# Designing a nanobody against a PadR family protein

How can one binding surface cover a patch of tyrosine, proline and leucine while also accommodating the charged residues around it? Burying nonpolar groups is usually favorable, but burying a charge without a partner is costly. That was the problem at a largely helical site on the transcription regulator PadR N-terminal domain-containing protein from Erysipelotrichaceae.

Target sequence: MPKKDHSKKNAFFKLELLVLSALRRQDYYGYEISGIIREHTHGMFDIKDGVLYPLLYRLEQSGYISSFTRTVRNRKRVYYHLESKGISYLDQLIVEYQSRISIIDEFIQWSKQGIEADQPK

Starting nanobody sequence: EVQLLESGGGEVQPGGSLRLSCAASGFTVGTSFMSWYRQAPGKQREWVSVIFPDGRTPYAESVKGRFTISRDNAKNTLYLQMSSLRAEDTAVYYCAKTEEYDDEFHFIWGQGTLVTVKP

Predicted starting complex, target first:
């Protein structure tokens, strides 16, 4: 396999941005998180359970989220809660994302202004 | 070197039971994310269950209440106890170890074991 490209690590945004954003709305159990993201991104992002659960575990081990058990309809479910450290991390992820969008928008506007400026009336 | 060897597949009548095993080497099962997946003919591989390093065991809705994931850390072996089997459970079942590197999740797969539930 080719060596990992440094640019891939600097991709548009990290998946935890979506997970932590969902948990900012309310506590959810694991299955609900993927459904909420899929619904509100119009199907663009569908985080599979094989990726979601290790991600949740990593976020929990980092102290960004916590988990607790709740019984719903006679079933025990593990719910996740966004902690204050996780809110700070989410805010950082959002700022980084918005900065990248702004820079790209600036570049796009530069390319359009060059075309308009060079064209005769 | 990480290796996973599934066994225990076979033919079974509807309503029957099977226990799948996944013997692991090159790493410790008890401190890893270990999963079962399955792939029915003509379908995409789908997640069945995972056991967390801390022992939590989520399941896909289609198998919840019928399948039980477990491990024996002394034998370094992952299990899937399947009961109340249905025709739609027919698939090749795969054991998987989740690895994380370069901020991505990757999977190491076993070769699979075939479970056939006769109609």
């Amino acid at each position: 396999m080719p060596k990992k490209d440094h640019s891939k690590k600097n991709a548009f945004f990290k998946l935890e941005l979506l997970v932590l954003s969902a948990l900012r709305r309310q506590d959810y159990y694991g299955y609900e998180i993927s459904g909420i993201i899929r619904e509100h991104t119009h199907g663009m992002f569908d985080i599979k359970d094989g990726v979601l659960y290790p991600l949740l575990y990593r976020l929990e081990q980092s102290g960004y989220i916590s988990s607790f058990t709740r019984t719903v309809r006679n079933r025990k479910r593990v719910y996740y809660h966004l902690e204050s450290k996780g809110i700070s991390y989410l805010d950082q992820l959002i700022v980084e994302y918005q900065s990248r969008i702004s820079i790209i928008d600036e570049f796009i506007q530069w390319s359009k202004q060059g075309i308009e400026a060079d064209q005769p009336k | 070197e990480v290796q996973l060897l599934e066994s225990g597949g076979g033919e079974v009548q509807p309503g029957g039971s099977l226990r799948l095993s996944c013997a692991a080497s090159g790493f410790t099962v008890g401190t890893s994310f270990m999963s079962w997946y399955r792939q029915a003919p003509g379908k995409q591989r789908e997640w069945v269950s995972v056991i967390f390093p801390d022992g939590r065991t989520p399941y896909a809705e289609s198998v919840k209440g019928r399948f039980t994931i477990s491990r024996d850390n002394a034998k370094n072996t992952l299990y899937l106890q399947m009961s109340s089997l249905r025709a739609e459970d027919t698939a090749v079942y795969y054991c998987a170890k989740t690895e994380e590197y370069d901020d991505e999740f990757h999977f190491i797969w076993g070769q699979g074991t075939l479970v056939t539930v006769k109609p």

The structures and binding outcomes here were all computational predictions, and none was measured. Residues are numbered sequentially along each chain, without an antibody numbering scheme. Each candidate in this ranked series was compared with the parent sequence, meaning the best design up to that point, and the edits fell in the nanobody's binding loops, CDR1, CDR2 and CDR3.

Candidate 1. R56N replaced a CDR2 arginine that formed a salt bridge with target E60 and a hydrogen bond to target S67. Judged against the parent sequence, it greatly diminished predicted binding. No reliable bound arrangement emerged. Asparagine is shorter and uncharged, so it probably could not maintain those polar links.

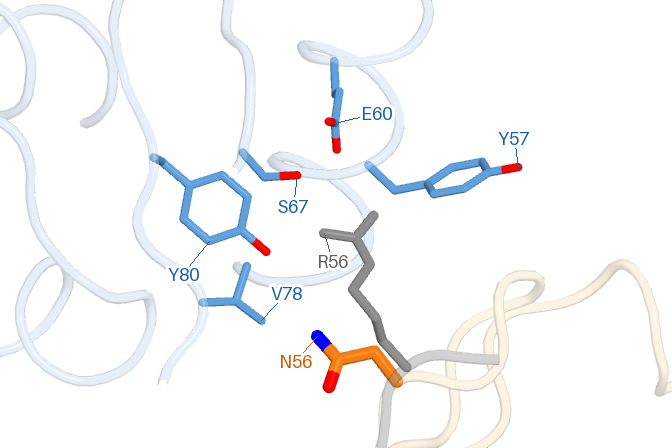
R56N near target E60 and S67, with the old side chain in gray, the new one in orange and target residues in blue. Throughout, dashed lines are the polar contacts of just the one model drawn; only those that persist from model to model count as bonds in the text.

Candidate 2. D103Y/F105W changed CDR3, where D103 formed a salt bridge with target K9 and F105 rested on target P54 and L55. With both edits introduced, modelled binding was far looser. The nanobody could not be placed with confidence. Lost charge or added bulk could have been responsible, and this pair did not separate them.

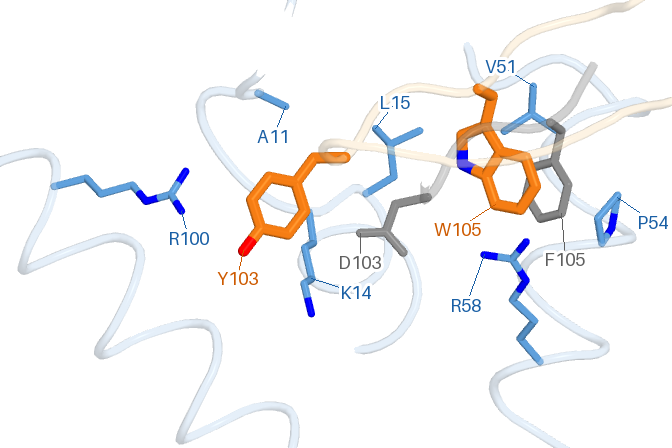
D103Y/F105W with target K14, L15, V51, P54 and R58.

Candidate 3. F105W alone enlarged the ring that lay against target P54 and L55. Predicted binding was much worse than that of the parent sequence. The bound geometry was again uncertain, but tryptophan was enough for a large loss without any edit to binder D103, perhaps because its fused rings needed more room.

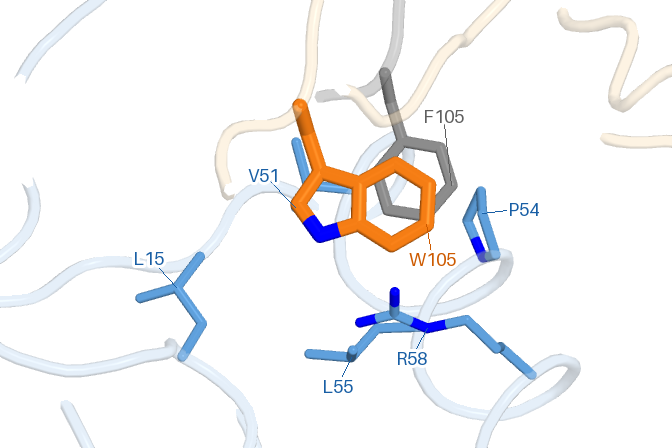
F105W among target V51, P54, L55 and R58.

Candidate 4. E104Y/F105Y put tyrosines at neighboring CDR3 positions, where E104 had contacted target K8 and F105 had covered target P54 and L55. Engineered into the parent sequence, the pair sharply loosened computed binding. With no dependable structure for the complex, the loss could not be traced to either tyrosine.

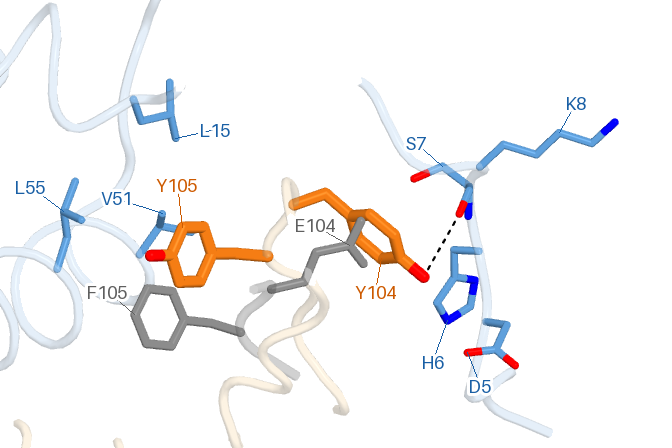
E104Y/F105Y beside target S7, K8, V51 and L55.

Candidate 5. F105V exchanged the ring on target P54 and L55 for a small, branched side chain. Predicted affinity went down steeply. No convincing placement was found. Valine is also nonpolar, which suggested that this position needed reach and shape as well as hydrophobicity.

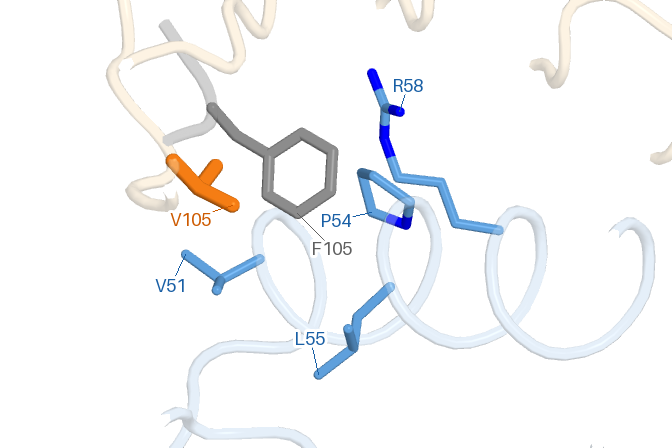
F105V with target V51, P54, L55 and R58.

Candidate 6. F105Y added only a hydroxyl to the ring that touched target P54 and L55. What happened to predicted binding was a large fall, and the starting design remained the parent sequence. The new contacts could not be established. One possible reason was that the hydroxyl entered a nonpolar space, giving up water without gaining a good partner.

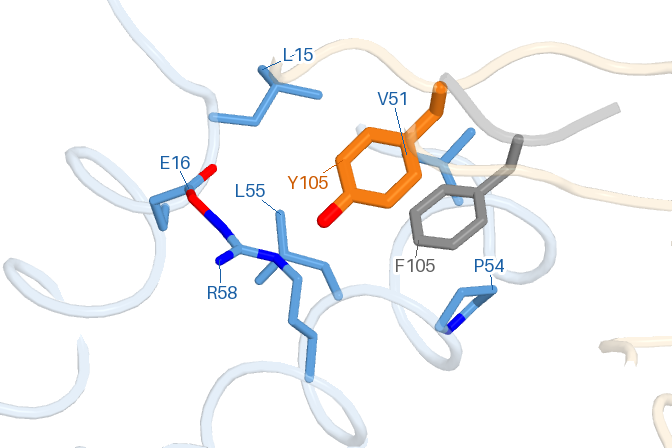
F105Y near target L15, E16, P54 and L55.

Candidate 7. F33I/E100D edited CDR1 and CDR3 together. Binder F33 had spanned target Y53, P54 and Y57, while binder E100 lay against target R58 in a salt bridge. Compared with the parent sequence, the pair improved predicted binding and was carried forward. I33 touched only target Y57, and D100 kept both the packing and the salt bridge. The nanobody shifted, bringing its W47 onto target G50, its F52 onto target P54 and its F105 onto target R58, while its V50 left target Y53 and its F107 left target G50. Smaller side chains may have let it settle more favorably, though neither edit could be credited alone.

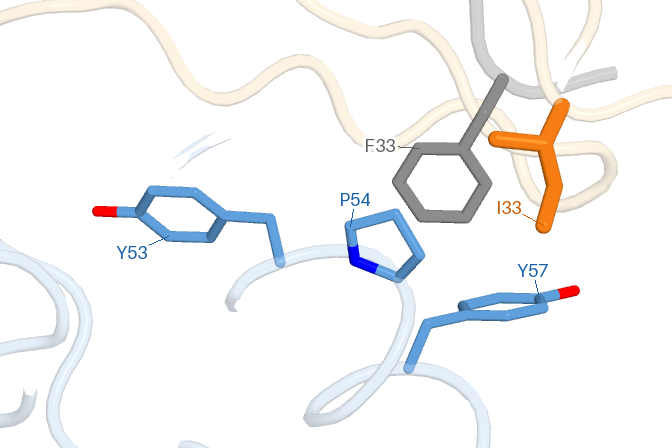
F33I beside target Y53, P54 and Y57.

Candidate 8. D54W/D103Q removed negative charge from CDR2 and CDR3. Binder D54 only grazed target Y57 and Q61, whereas binder D103 now formed its salt bridge with target K14. Introducing the pair gave far looser modelled binding. The complex was too uncertain to read, leaving both the bulky tryptophan and the lost charge pairing as plausible causes.

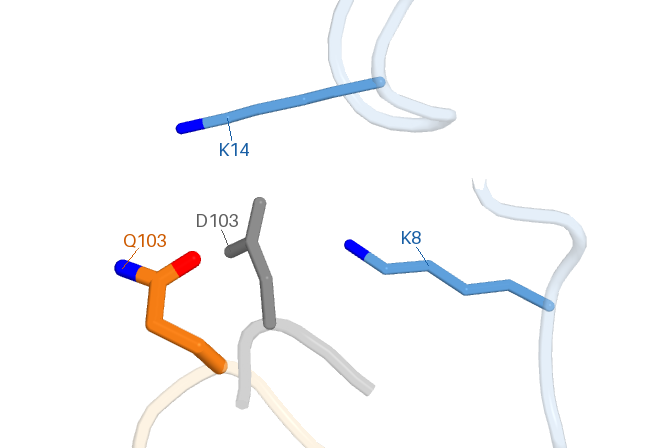
D103Q near target K8 and K14, with the variant laid onto the earlier design's pose.

Candidate 9. R56N/F105Y combined two earlier edits in the new parent sequence. Here binder R56 paired with target E60, while binder F105 contacted target V51, P54, L55 and R58 and made a backbone hydrogen bond to target S7. Computed binding was far worse than before. No trustworthy pose resulted, as with each edit separately, so the shifted interface apparently had not made the combination tolerable.

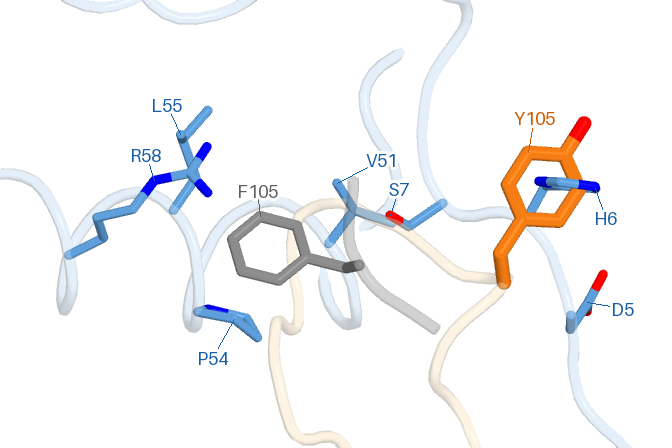
F105Y near target S7, V51, P54, L55 and R58, with the variant overlaid on the earlier design's pose.

Candidate 10. D103Y, by itself, replaced the CDR3 aspartate paired with target K14. Built into the parent sequence, it greatly loosened predicted binding. The nanobody's position was unresolved, but the effect now belonged to one residue. Loss of the negative charge beside the target's lysine-rich loop was a likely reason, although tyrosine's size may have contributed.

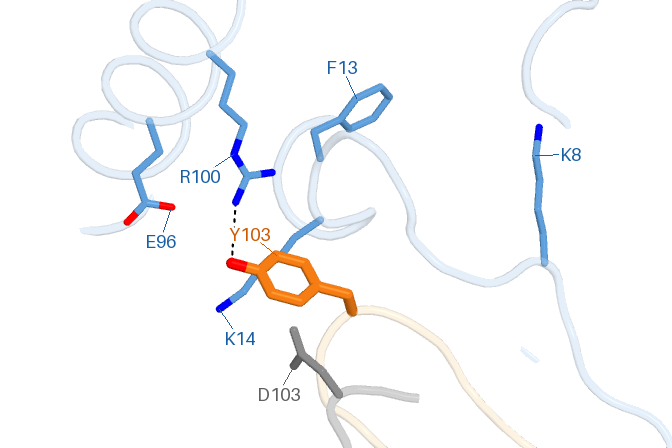
D103Y with target K8, F13, K14, E96 and R100.

Candidate 11. F105Y was tested alone in this parent sequence, where the phenylalanine met target V51, P54, L55 and R58 and had a backbone hydrogen bond to target S7. Predicted affinity dropped a long way. Once more there was no credible bound structure, consistent with a hydroxyl being unwelcome here even when binder R56 was intact.

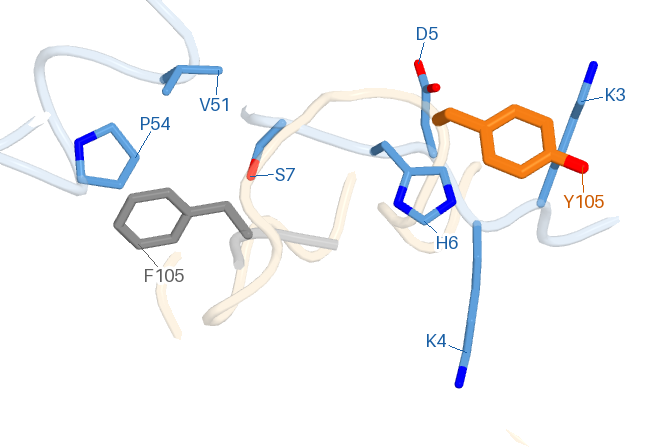
F105Y near target S7, V51 and P54, with the variant superimposed on the earlier design's pose.

Candidate 12. F107H put a smaller, more polar ring in place of a CDR3 phenylalanine that leaned on target V51. Modelled binding went up, and the edit joined the parent sequence. H107 made no consistent target contact, and binder D100 lost its packing against target R58. These contacts did not explain the gain, though histidine may have been better suited to a position facing water.

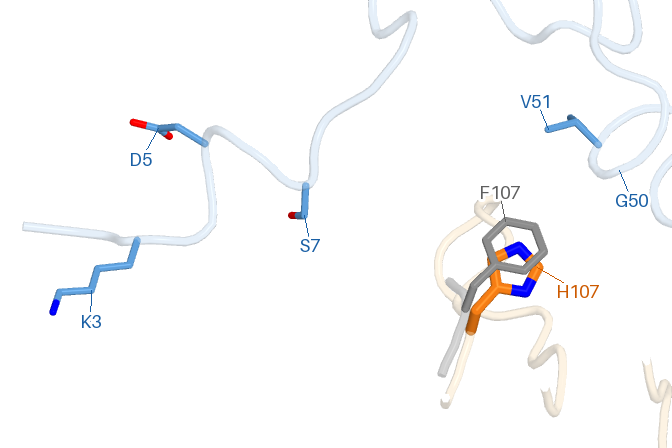
F107H beside target S7, G50 and V51.

Candidate 13. F52L/P58F reshaped CDR2, where F52 lay across target Y53, P54 and Y57 and P58 touched target Y53. Judged against the parent sequence, the pair conferred better predicted binding, and both edits were kept. L52 retained target Y57, while F58 held target Y53 and reached V78 on a target strand. Binder I33 moved from target Y57 to P54, binder T98 also gained contact with that proline, and binder V50 returned to target Y53. Relocating the aromatic ring probably spread the nonpolar packing more effectively, but the two edits were not tested separately.

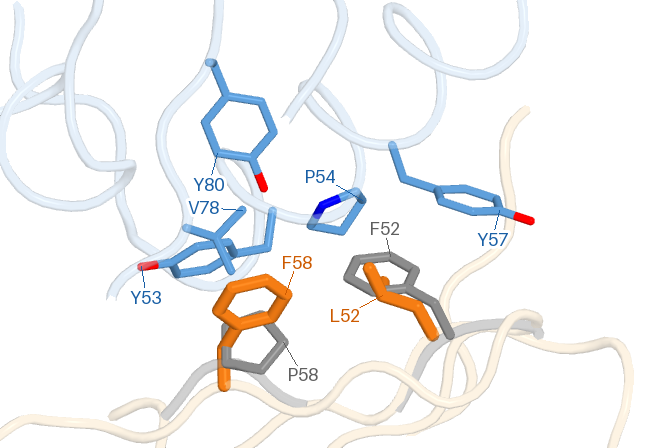
F52L/P58F with target Y53, P54, Y57, V78 and Y80.

Candidate 14. I33P placed proline at the CDR1 position that rested on target P54. With this edit came looser computed binding, so isoleucine stayed. P33 still touched target P54, and binder D54 gained packing on target Y57, so the contacts offered no clear cause. Proline restricts the backbone and lacks an amide hydrogen, either of which might have disturbed the loop.

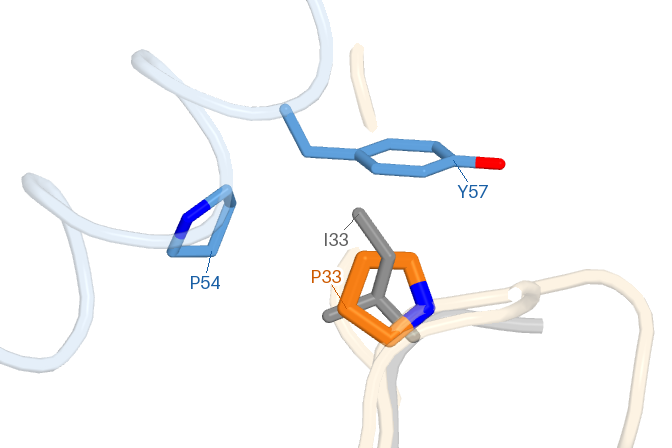
I33P next to target P54 and Y57.

Candidate 15. D100S/D102G neutralized two CDR3 aspartates. In the current parent sequence, D100 packed against target R58 and formed a salt bridge with it, while D102 merely brushed target K8. Predicted binding was about on par with that of the parent sequence, which was retained. S100 and G102 made only glancing contact with target R58, but binder D103 gained packing on target K14 and a backbone hydrogen bond to target R58. Those additions may have offset the lost salt bridge.

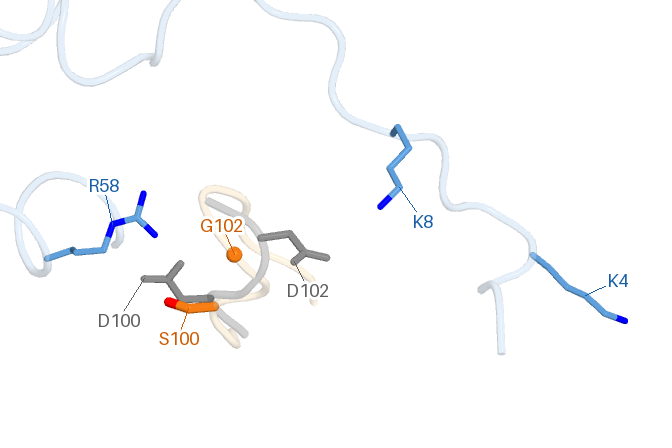
D100S/D102G near target K4, K8 and R58.

Candidate 16. F105Y was applied to the parent sequence with the reshaped CDR2, where F105 sat against target P54, L55 and R58. The edit loosened modelled binding and was not kept. This time a bound arrangement was available: the nanobody shifted, Y105 kept target P54 and L55 but lost R58, and binder D103 gained packing on target K14. Accommodating the hydroxyl seemed less costly here, though still unfavorable.

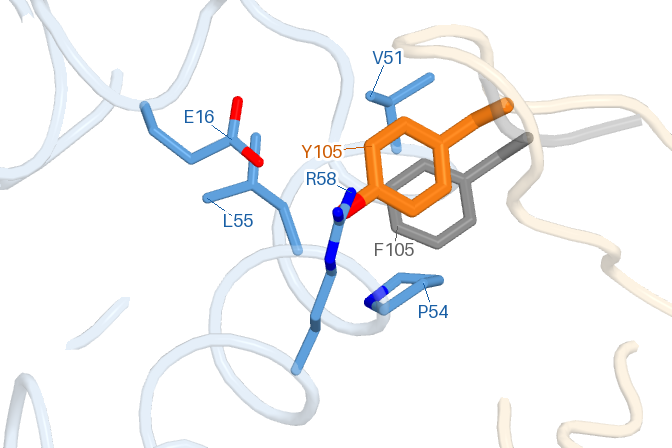
F105Y among target E16, V51, P54, L55 and R58.

Candidate 17. F105L substituted an aliphatic side chain for the ring contacting target P54, L55 and R58. Predicted affinity went down, and phenylalanine stayed. L105 kept target P54 and L55 but no longer packed against R58, while binder I33 gained contact with target Y57. A flat ring can lie along an arginine side chain, and leucine probably filled this space less well.

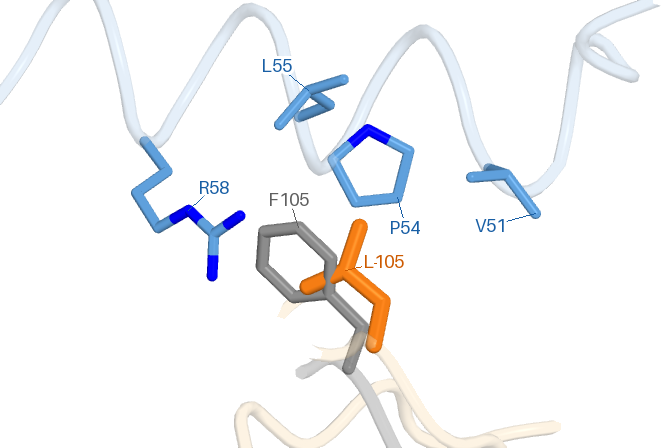
F105L with target V51, P54, L55 and R58.

The best design overall was candidate 13, which carried F33I/F52L/P58F/E100D/F107H. Its predicted binding was far better than that of the starting design, and its interface was modelled with confidence.

Final nanobody sequence: EVQLLESGGGEVQPGGSLRLSCAASGFTVGTSIMSWYRQAPGKQREWVSVILPDGRTFYAESVKGRFTISRDNAKNTLYLQMSSLRAEDTAVYYCAKTEDYDDEFHHIWGQGTLVTVKP

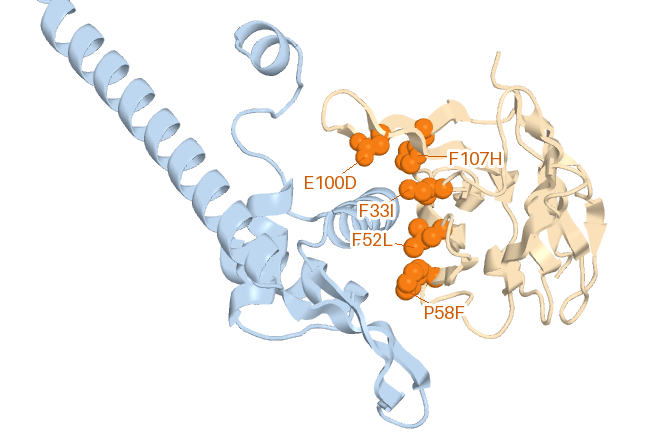
The whole final complex, with the target in pale blue, the binder in pale orange and side chains that differ from the start as orange spheres.

For this target, the predictions favored a closely fitted nonpolar center. Binder I33, T98 and F105 covered target P54, binder L52 and P53 met target Y57, and binder W47, V50 and F58 gathered around target Y53, with F58 extending to target V78. The clearest preference was for phenylalanine at binder position 105, where it also reached target L55 and R58. The choices at binder positions 33, 52 and 58 were favored as parts of paired edits.

Around that center, the predictions favored complementary charges: binder R56 with target E60, and binder D103 with target K14. Framework E61 also paired with target R75, though it was never varied, and binder E104 hydrogen-bonded to the backbone of target K9. The acids at binder positions 100 and 102 could be replaced together with little predicted change, and histidine was preferred to phenylalanine at binder position 107 despite making no lasting contact. The changes to avoid, by these predictions, were proline at binder position 33, trading away the charge at binder position 56 or 103, and making binder F105 larger, smaller or more polar.